Engineer: The target is a Bacteroides response regulator transcription factor, possibly just one domain of it: MKILVIEDELATVRGSFELANLYAFDGNLQITFVVKSQDVNFQHMNEYAVVFVDISLANNSQMDGFSIMKKIHDEQPDILNKTIILTGNNKIEEKLQDQDVDFQKIKIVYKPASYKTIASVIKEKTERH

The starting design is a 63-residue minibinder: PPEGMKVITVYLGDLKIEIIKLPNGLWFVEIFRDDKLIFNVSQIGPPEEALRKAAEFLKKLAQ

Predicted complex (target, then binder):
């Protein structure tokens, strides 16, 4: 199972993802971490079962997380169903309302995120009903 | 815990501090207050940078 994580501050998230992989997935997740928006391969995003996007992806990136979400919406909207927002900002719901596109139904994970939270949201997006 | 994982747990008042080494050489620090995760950081290789950042967080928390 392939997981994409778009986050410029890997130190804040990598441990939780690696621990979730070991405890909940027997190390079977193939996790790709991308720290800059320009390194995201949008043409192959459909290969991932879940995509995590940090909204605060700004300093070394050409696109912030909102711009990434808008690009996904405009070009590959089916991927939005497997997209999860990472944020340290407790006012993210207000910022989502300010966008031209309705992102309010997208799952939000607040940082710091425990490995239990990471495992739970991956299972939620990948398990059949 | 999974094979090859090491965990050191320290209790300091209402804080629980976990220092974790994964089999792949990743070190990370988790800090909980009242069972809620309030801080984490990870480092590939020697643990000194993760410990330094955790210490900086603890200093800010005490201010």
């Amino acid at each position: 199972m392939k997981i994409l994580v778009i986050e410029d501050e890997l130190a804040t998230v990598r441990g939780s993802f690696e621990l979730a992989n070991l405890y909940a997935f027997d190390g079977n997740l193939q996790i790709t971490f991308v720290v800059k928006s320009q390194d995201v391969n949008f043409q192959h995003m459909n290969e991932y079962a879940v995509v995590f996007v940090d909204i605060s992806l700004a300093n070394n990136s050409q696109m912030d997380g909102f711009s990434i979400m808008k690009k996904i919406h405009d070009e590959q909207p089916d991927i939005l169903n497997k997209t999860i927002i990472l944020t340290g900002n407790n006012k993210i719901e207000e910022k989502l309302q300010d966008q031209d596109v309705d992102f309010q139904k997208i799952k939000i994970v607040y940082k710091p995120a425990s490995y239990k939270t990471i495992a739970s949201v991956i299972k939620e997006k990948t398990e059949r009903h | 815990p999974p094979e090859g994982m090491k965990v050191i747990t320290v209790y300091l008042g209402d804080l629980k501090i976990e220092i974790i080494k994964l089999p792949n050489g990743l070190w990370f620090v988790e800090i909980f207050r009242d069972d809620k995760l309030i801080f984490n950081v990870s480092q590939i290789g020697p643990p000194e940078e993760a410990l330094r950042k955790a210490a900086e967080f603890l200093k800010k928390l005490a201010q």

Where do they meet?

Analyst: At a mostly helical site spanning target Leu10 to Tyr23, plus Pro112 to Tyr115. The binder presents a sheet and its N-terminal loop, with Ser42 hydrogen-bonding backbone to backbone with target Ala11. All structures and effects here are computed predictions, not measurements.

Engineer: Each variant is compared with the template, the best design so far. What does the replacement N24Q do?

Analyst: Binder Asn24, in a loop, grazes target Glu18. Predicted affinity is essentially unchanged. Glutamine makes no lasting contact, so that touch probably matters little.

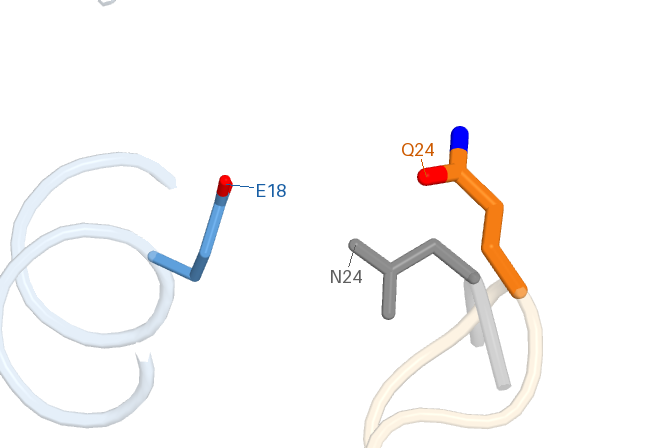
N24Q beside target Glu18, with old side chains gray, new ones orange and target residues blue throughout the close-ups. In every panel, a dashed line is a polar contact in that particular model; the description keeps to bonds found in a majority of the models.

Engineer: And L26Q/F28R, on strand 3?

Analyst: Leu26 rests on target Arg14 and Glu18, and Phe28 on Gly15 and Leu19. The calculation strongly disfavors the pair, finding no reliable pose. Polar groups may suit this nonpolar patch poorly, though neither replacement is isolated.

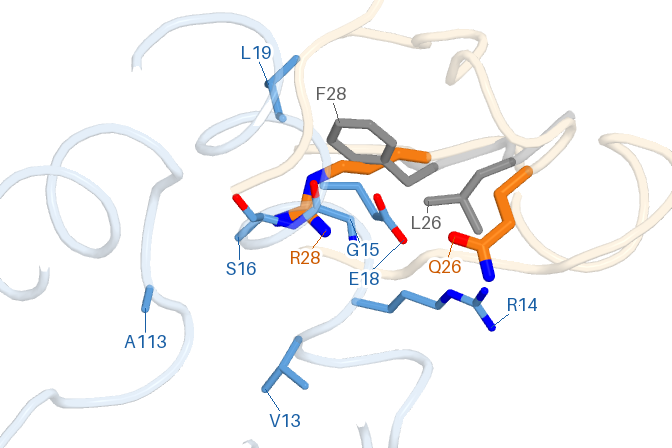
L26Q/F28R laid onto the earlier pose, near target Arg14, Gly15, Glu18 and Leu19.

Engineer: What about I20R?

Analyst: Ile20, on strand 2, only brushes target Leu19. Predicted affinity is much higher, and this becomes the template. Arginine lies against Leu19, probably because its long hydrocarbon stem reaches where isoleucine falls short.

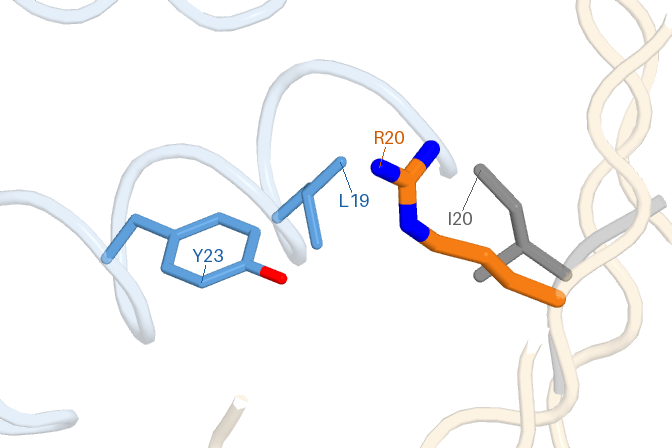
I20R with target Leu19 and Tyr23.

Engineer: How does R20I/N40L fare?

Analyst: Arg20 covers target Leu19, while Asn40, on strand 4, hydrogen-bonds to Ser16 and the Ala113 backbone. This variant is heavily disfavored, with no dependable pose. It undoes the previous gain and removes a hydrogen-bonding amide, and both could contribute.

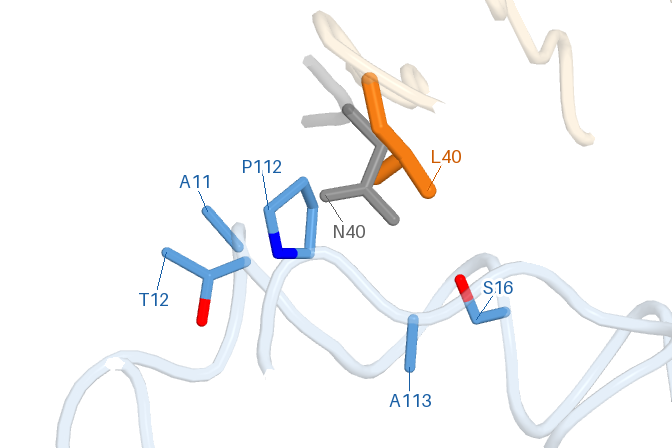
N40L with target Thr12, Ser16 and Ala113.

Engineer: And N40L alone?

Analyst: Asn40 starts with those same bonds. Predicted affinity is lower. Leucine meets target Thr12 and Pro112, apparently without repaying the lost bonds in this template. The milder drop suggests that losing Arg20 adds to the preceding variant's penalty.

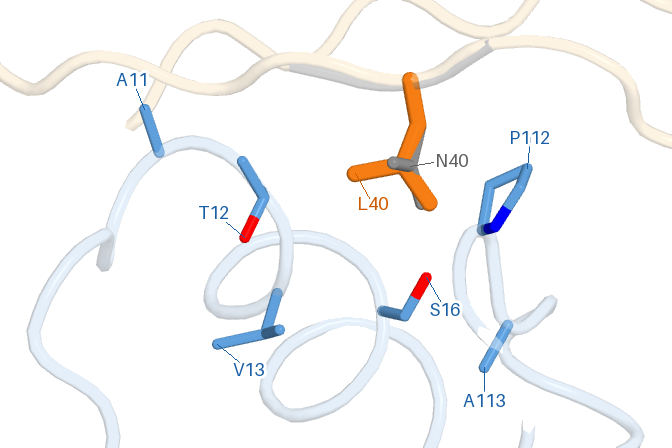
N40L with target Thr12, Ser16, Pro112 and Ala113.

Engineer: What happens with P23A/I38K?

Analyst: The binder's loop residue Pro23 leans on target Leu22, and Ile38, on strand 4, skims Pro112. The calculation is about indifferent. Alanine loses its contact, lysine still skims Pro112, and binder Leu22 leaves target Glu18. These contacts seem dispensable here.

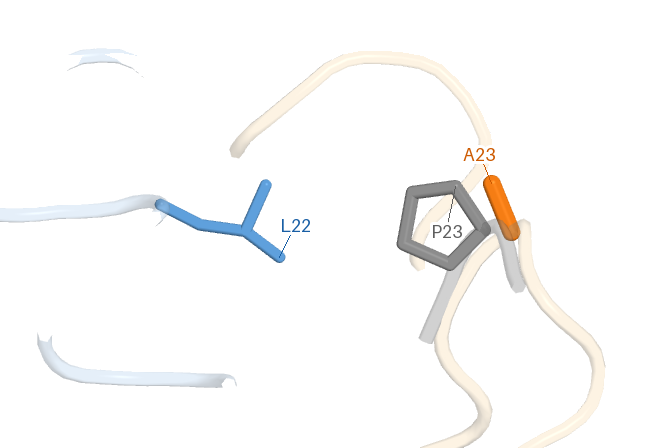
P23A with target Leu22.

Engineer: P2R/K53I?

Analyst: Pro2 sits against target Tyr23, and Lys53, in the binder's helix, hardly reaches Ala11. Predicted affinity falls steeply, and no credible pose emerges. Losing proline's ring against tyrosine may matter, but the replacements cannot be separated.

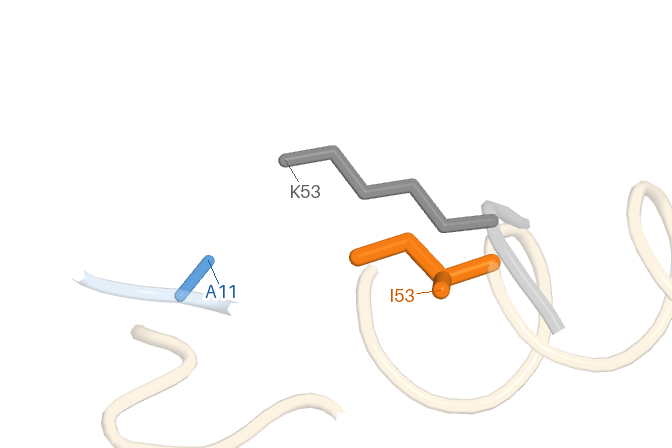
K53I laid onto the earlier pose, near target Ala11.

Engineer: What does N40M give?

Analyst: Asn40 bonds to target Ser16 and the Ala113 backbone. Methionine is strongly disfavored. It contacts Thr12 and Val13 instead, and its flexible chain probably compensates poorly for those bonds.

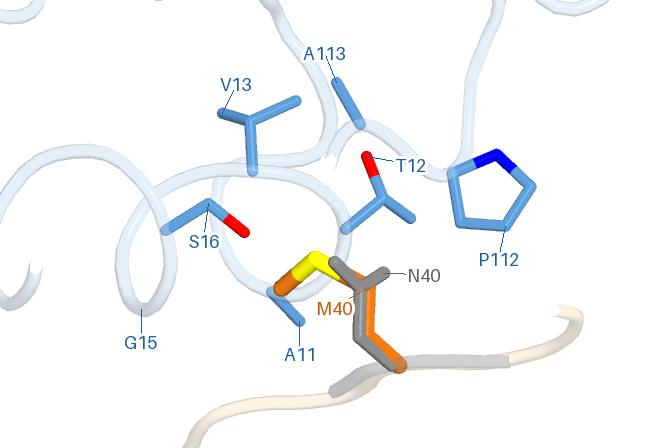
N40M with target Thr12, Val13, Ser16 and Ala113.

Engineer: And R20K/F39Y?

Analyst: Arg20 lies on target Leu19, and Phe39, on strand 4, glances off Pro112. The result is much lower predicted affinity. Lysine and tyrosine keep those same contacts, which leaves the loss unexplained.

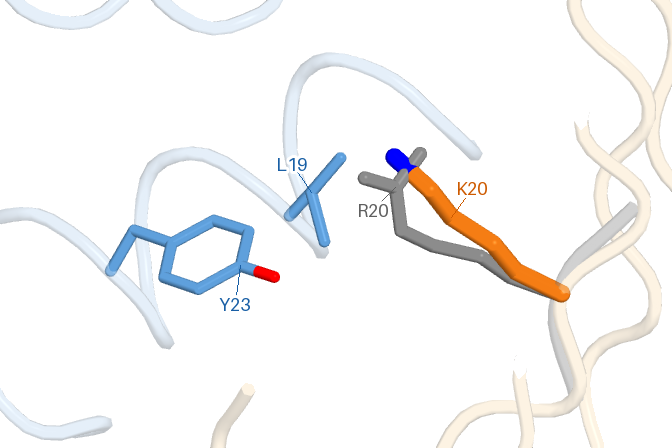
R20K with target Leu19 and Tyr23.

Engineer: How about F28V?

Analyst: Phe28 spans target Gly15, Ser16 and Leu19. The calculation favors valine, which enters the template. It touches only Gly15, but binder Pro2 and Met5 gain target Leu22 as Pro23 loses it, and binder Leu22 gains target Leu19. A smaller, still nonpolar side chain may let the sheet settle better against the helix.

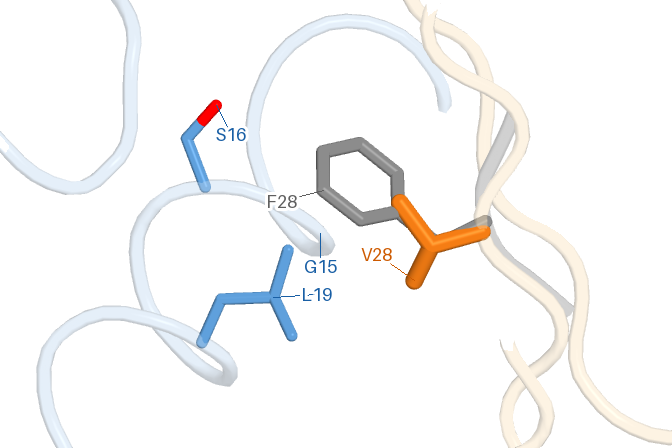
F28V with target Gly15, Ser16 and Leu19.

Engineer: What does N40E do there?

Analyst: Asn40 now bonds to target Ser16 and the Thr12 backbone. Predicted affinity is far lower, without a trustworthy pose. Glutamate cannot donate hydrogen bonds, and burying its charge is probably costly.

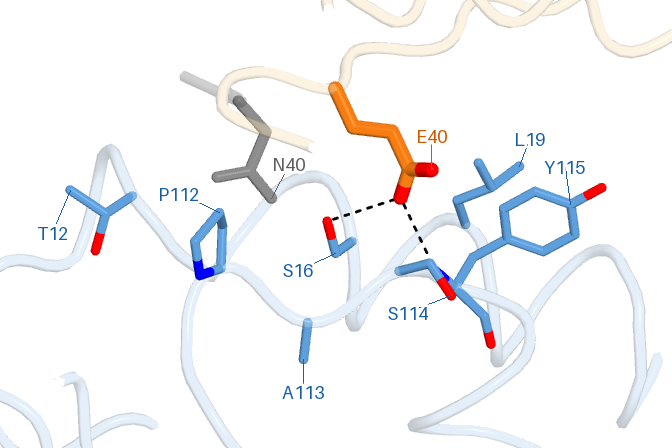
N40E with target Thr12, Ser16 and Ala113.

Engineer: M5W, in the N-terminal loop?

Analyst: Met5 nestles among target Leu19, Leu22 and Tyr23. Tryptophan is sharply disfavored by the calculation. It retains only Tyr23, and binder Pro2 loses target Leu22 and Tyr23, suggesting that the bulky ring displaces the loop.

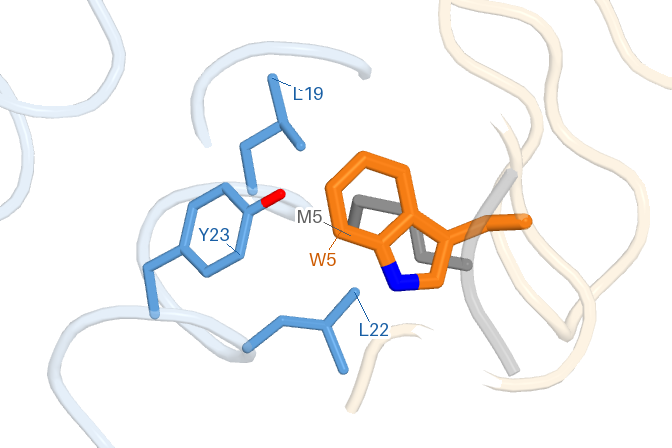
M5W with target Leu19, Leu22 and Tyr23.

Engineer: What about N40L/A50V?

Analyst: Asn40 bonds to target Thr12 and Ser16, while Ala50, in the binder's helix, has no persistent target contact. Predicted affinity is higher, and both replacements are carried forward. Leucine fits against Thr12 and Ser16, and Val50 stays off the target.

Engineer: Why the difference from N40L alone?

Analyst: This variant also has Val28 and Val50. Either might reposition the sheet to accommodate leucine, or A50V might help independently. Nothing here separates those explanations.

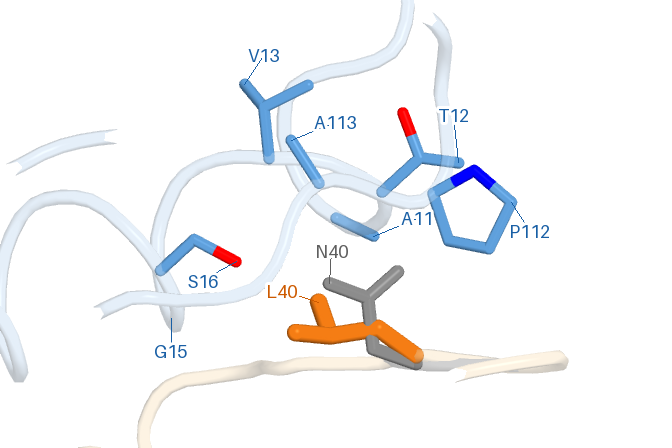
N40L with target Thr12 and Ser16.

Engineer: And E30Y/L37Q?

Analyst: Glu30, on strand 3, lightly touches target Leu19 and Tyr115. Leu37, on strand 4, covers Pro112, Ala113 and Ser114. The pair is strongly disfavored. Yet tyrosine bonds to Ser16 and presses on Leu19 and Tyr115, while glutamine bonds to the Ala113 backbone and touches Ser114. Binder Met5 loses target Leu22, and Leu40 trades Ser16 for Val13. The new bonds may not repay the disturbed packing.

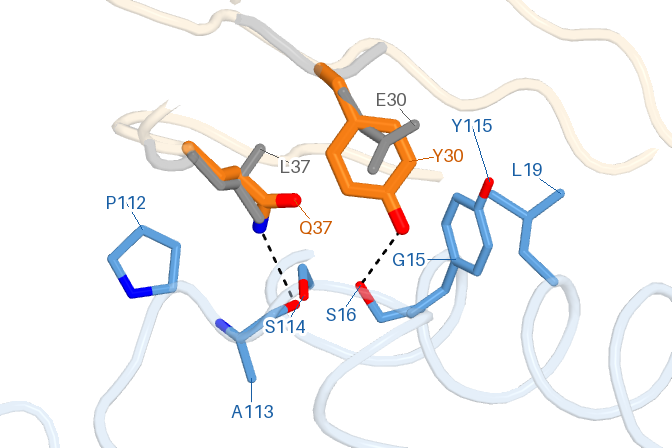
E30Y/L37Q with target Ser16, Leu19 and Pro112 to Tyr115.

Engineer: What does P2L change?

Analyst: Pro2 rests against target Leu22 and Tyr23. Predicted affinity drops. Leucine keeps both partners, so contacts offer no explanation, though proline's rigidity may help position the loop.

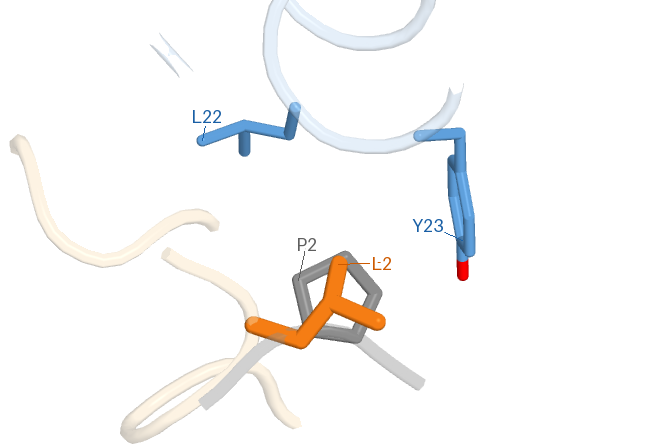
P2L with target Leu22 and Tyr23.

Engineer: P2N/R20V?

Analyst: Pro2 has those same partners, and Arg20 covers target Leu19. The calculation disfavors this by a wide margin. Asparagine holds no stable contact, valine scarcely reaches Leu19, and binder Met5 loses target Leu19 and Leu22. The nonpolar cluster appears to loosen, perhaps through both replacements.

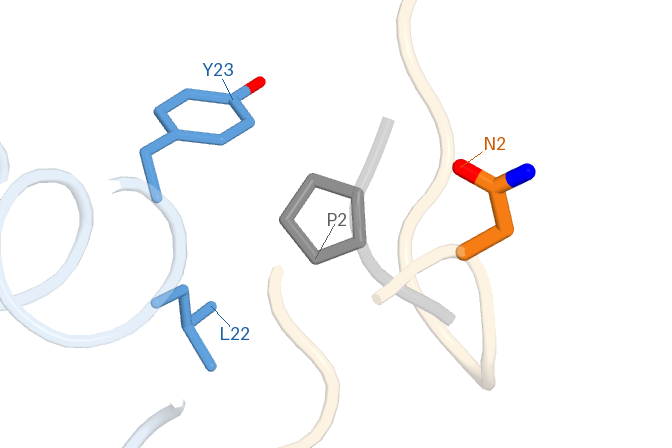
P2N with target Leu22 and Tyr23.

Engineer: And I38W?

Analyst: Ile38 just skims target Pro112. Predicted affinity stays about level, and the template stands. Tryptophan makes the same faint contact, so its bulk probably lies outside the interface.

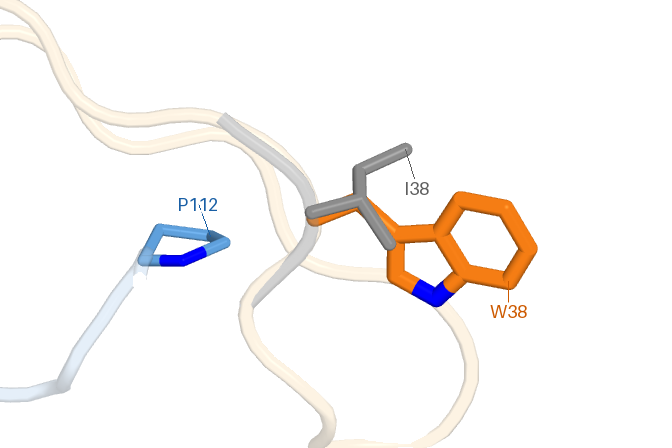
I38W with target Pro112.

Engineer: Which design is best overall?

Analyst: I20R/F28V/N40L/A50V, with a confidently modelled interface and much higher predicted affinity than the start: PPEGMKVITVYLGDLKIEIRKLPNGLWVVEIFRDDKLIFLVSQIGPPEEVLRKAAEFLKKLAQ

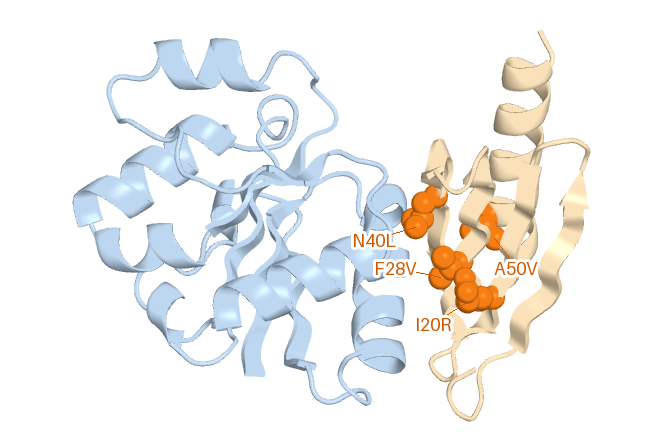
The final complex, with the target pale blue, the binder pale orange and side chains that differ from the start as orange spheres.

Engineer: So what does this target want from a binder?

Analyst: The predictions favor close packing around target Leu19, Leu22 and Tyr23, supplied by the binder's rigid Pro2, flexible Met5, long Arg20 and Leu22. Opposite target Gly15, small, nonpolar Val28 is preferred to phenylalanine. Binder Leu26 and Ile44 cover target Arg14, Leu37 covers Pro112 to Ser114, and Ser42 bonds to the Ala11 and Gly15 backbones, although none of these four is varied alone.

Binder position 40, facing target Thr12 and Ser16, depends on context: asparagine is preferred in the earlier template, and leucine is favored only alongside Val28 and Val50. Positions 24 and 38 look tolerant. The calculation argues against tryptophan at 5, methionine or glutamate at 40, replacing Pro2 and shortening Arg20. Variants that make Leu26 and position 28, or Leu37, polar also fare poorly, though each involves paired replacements.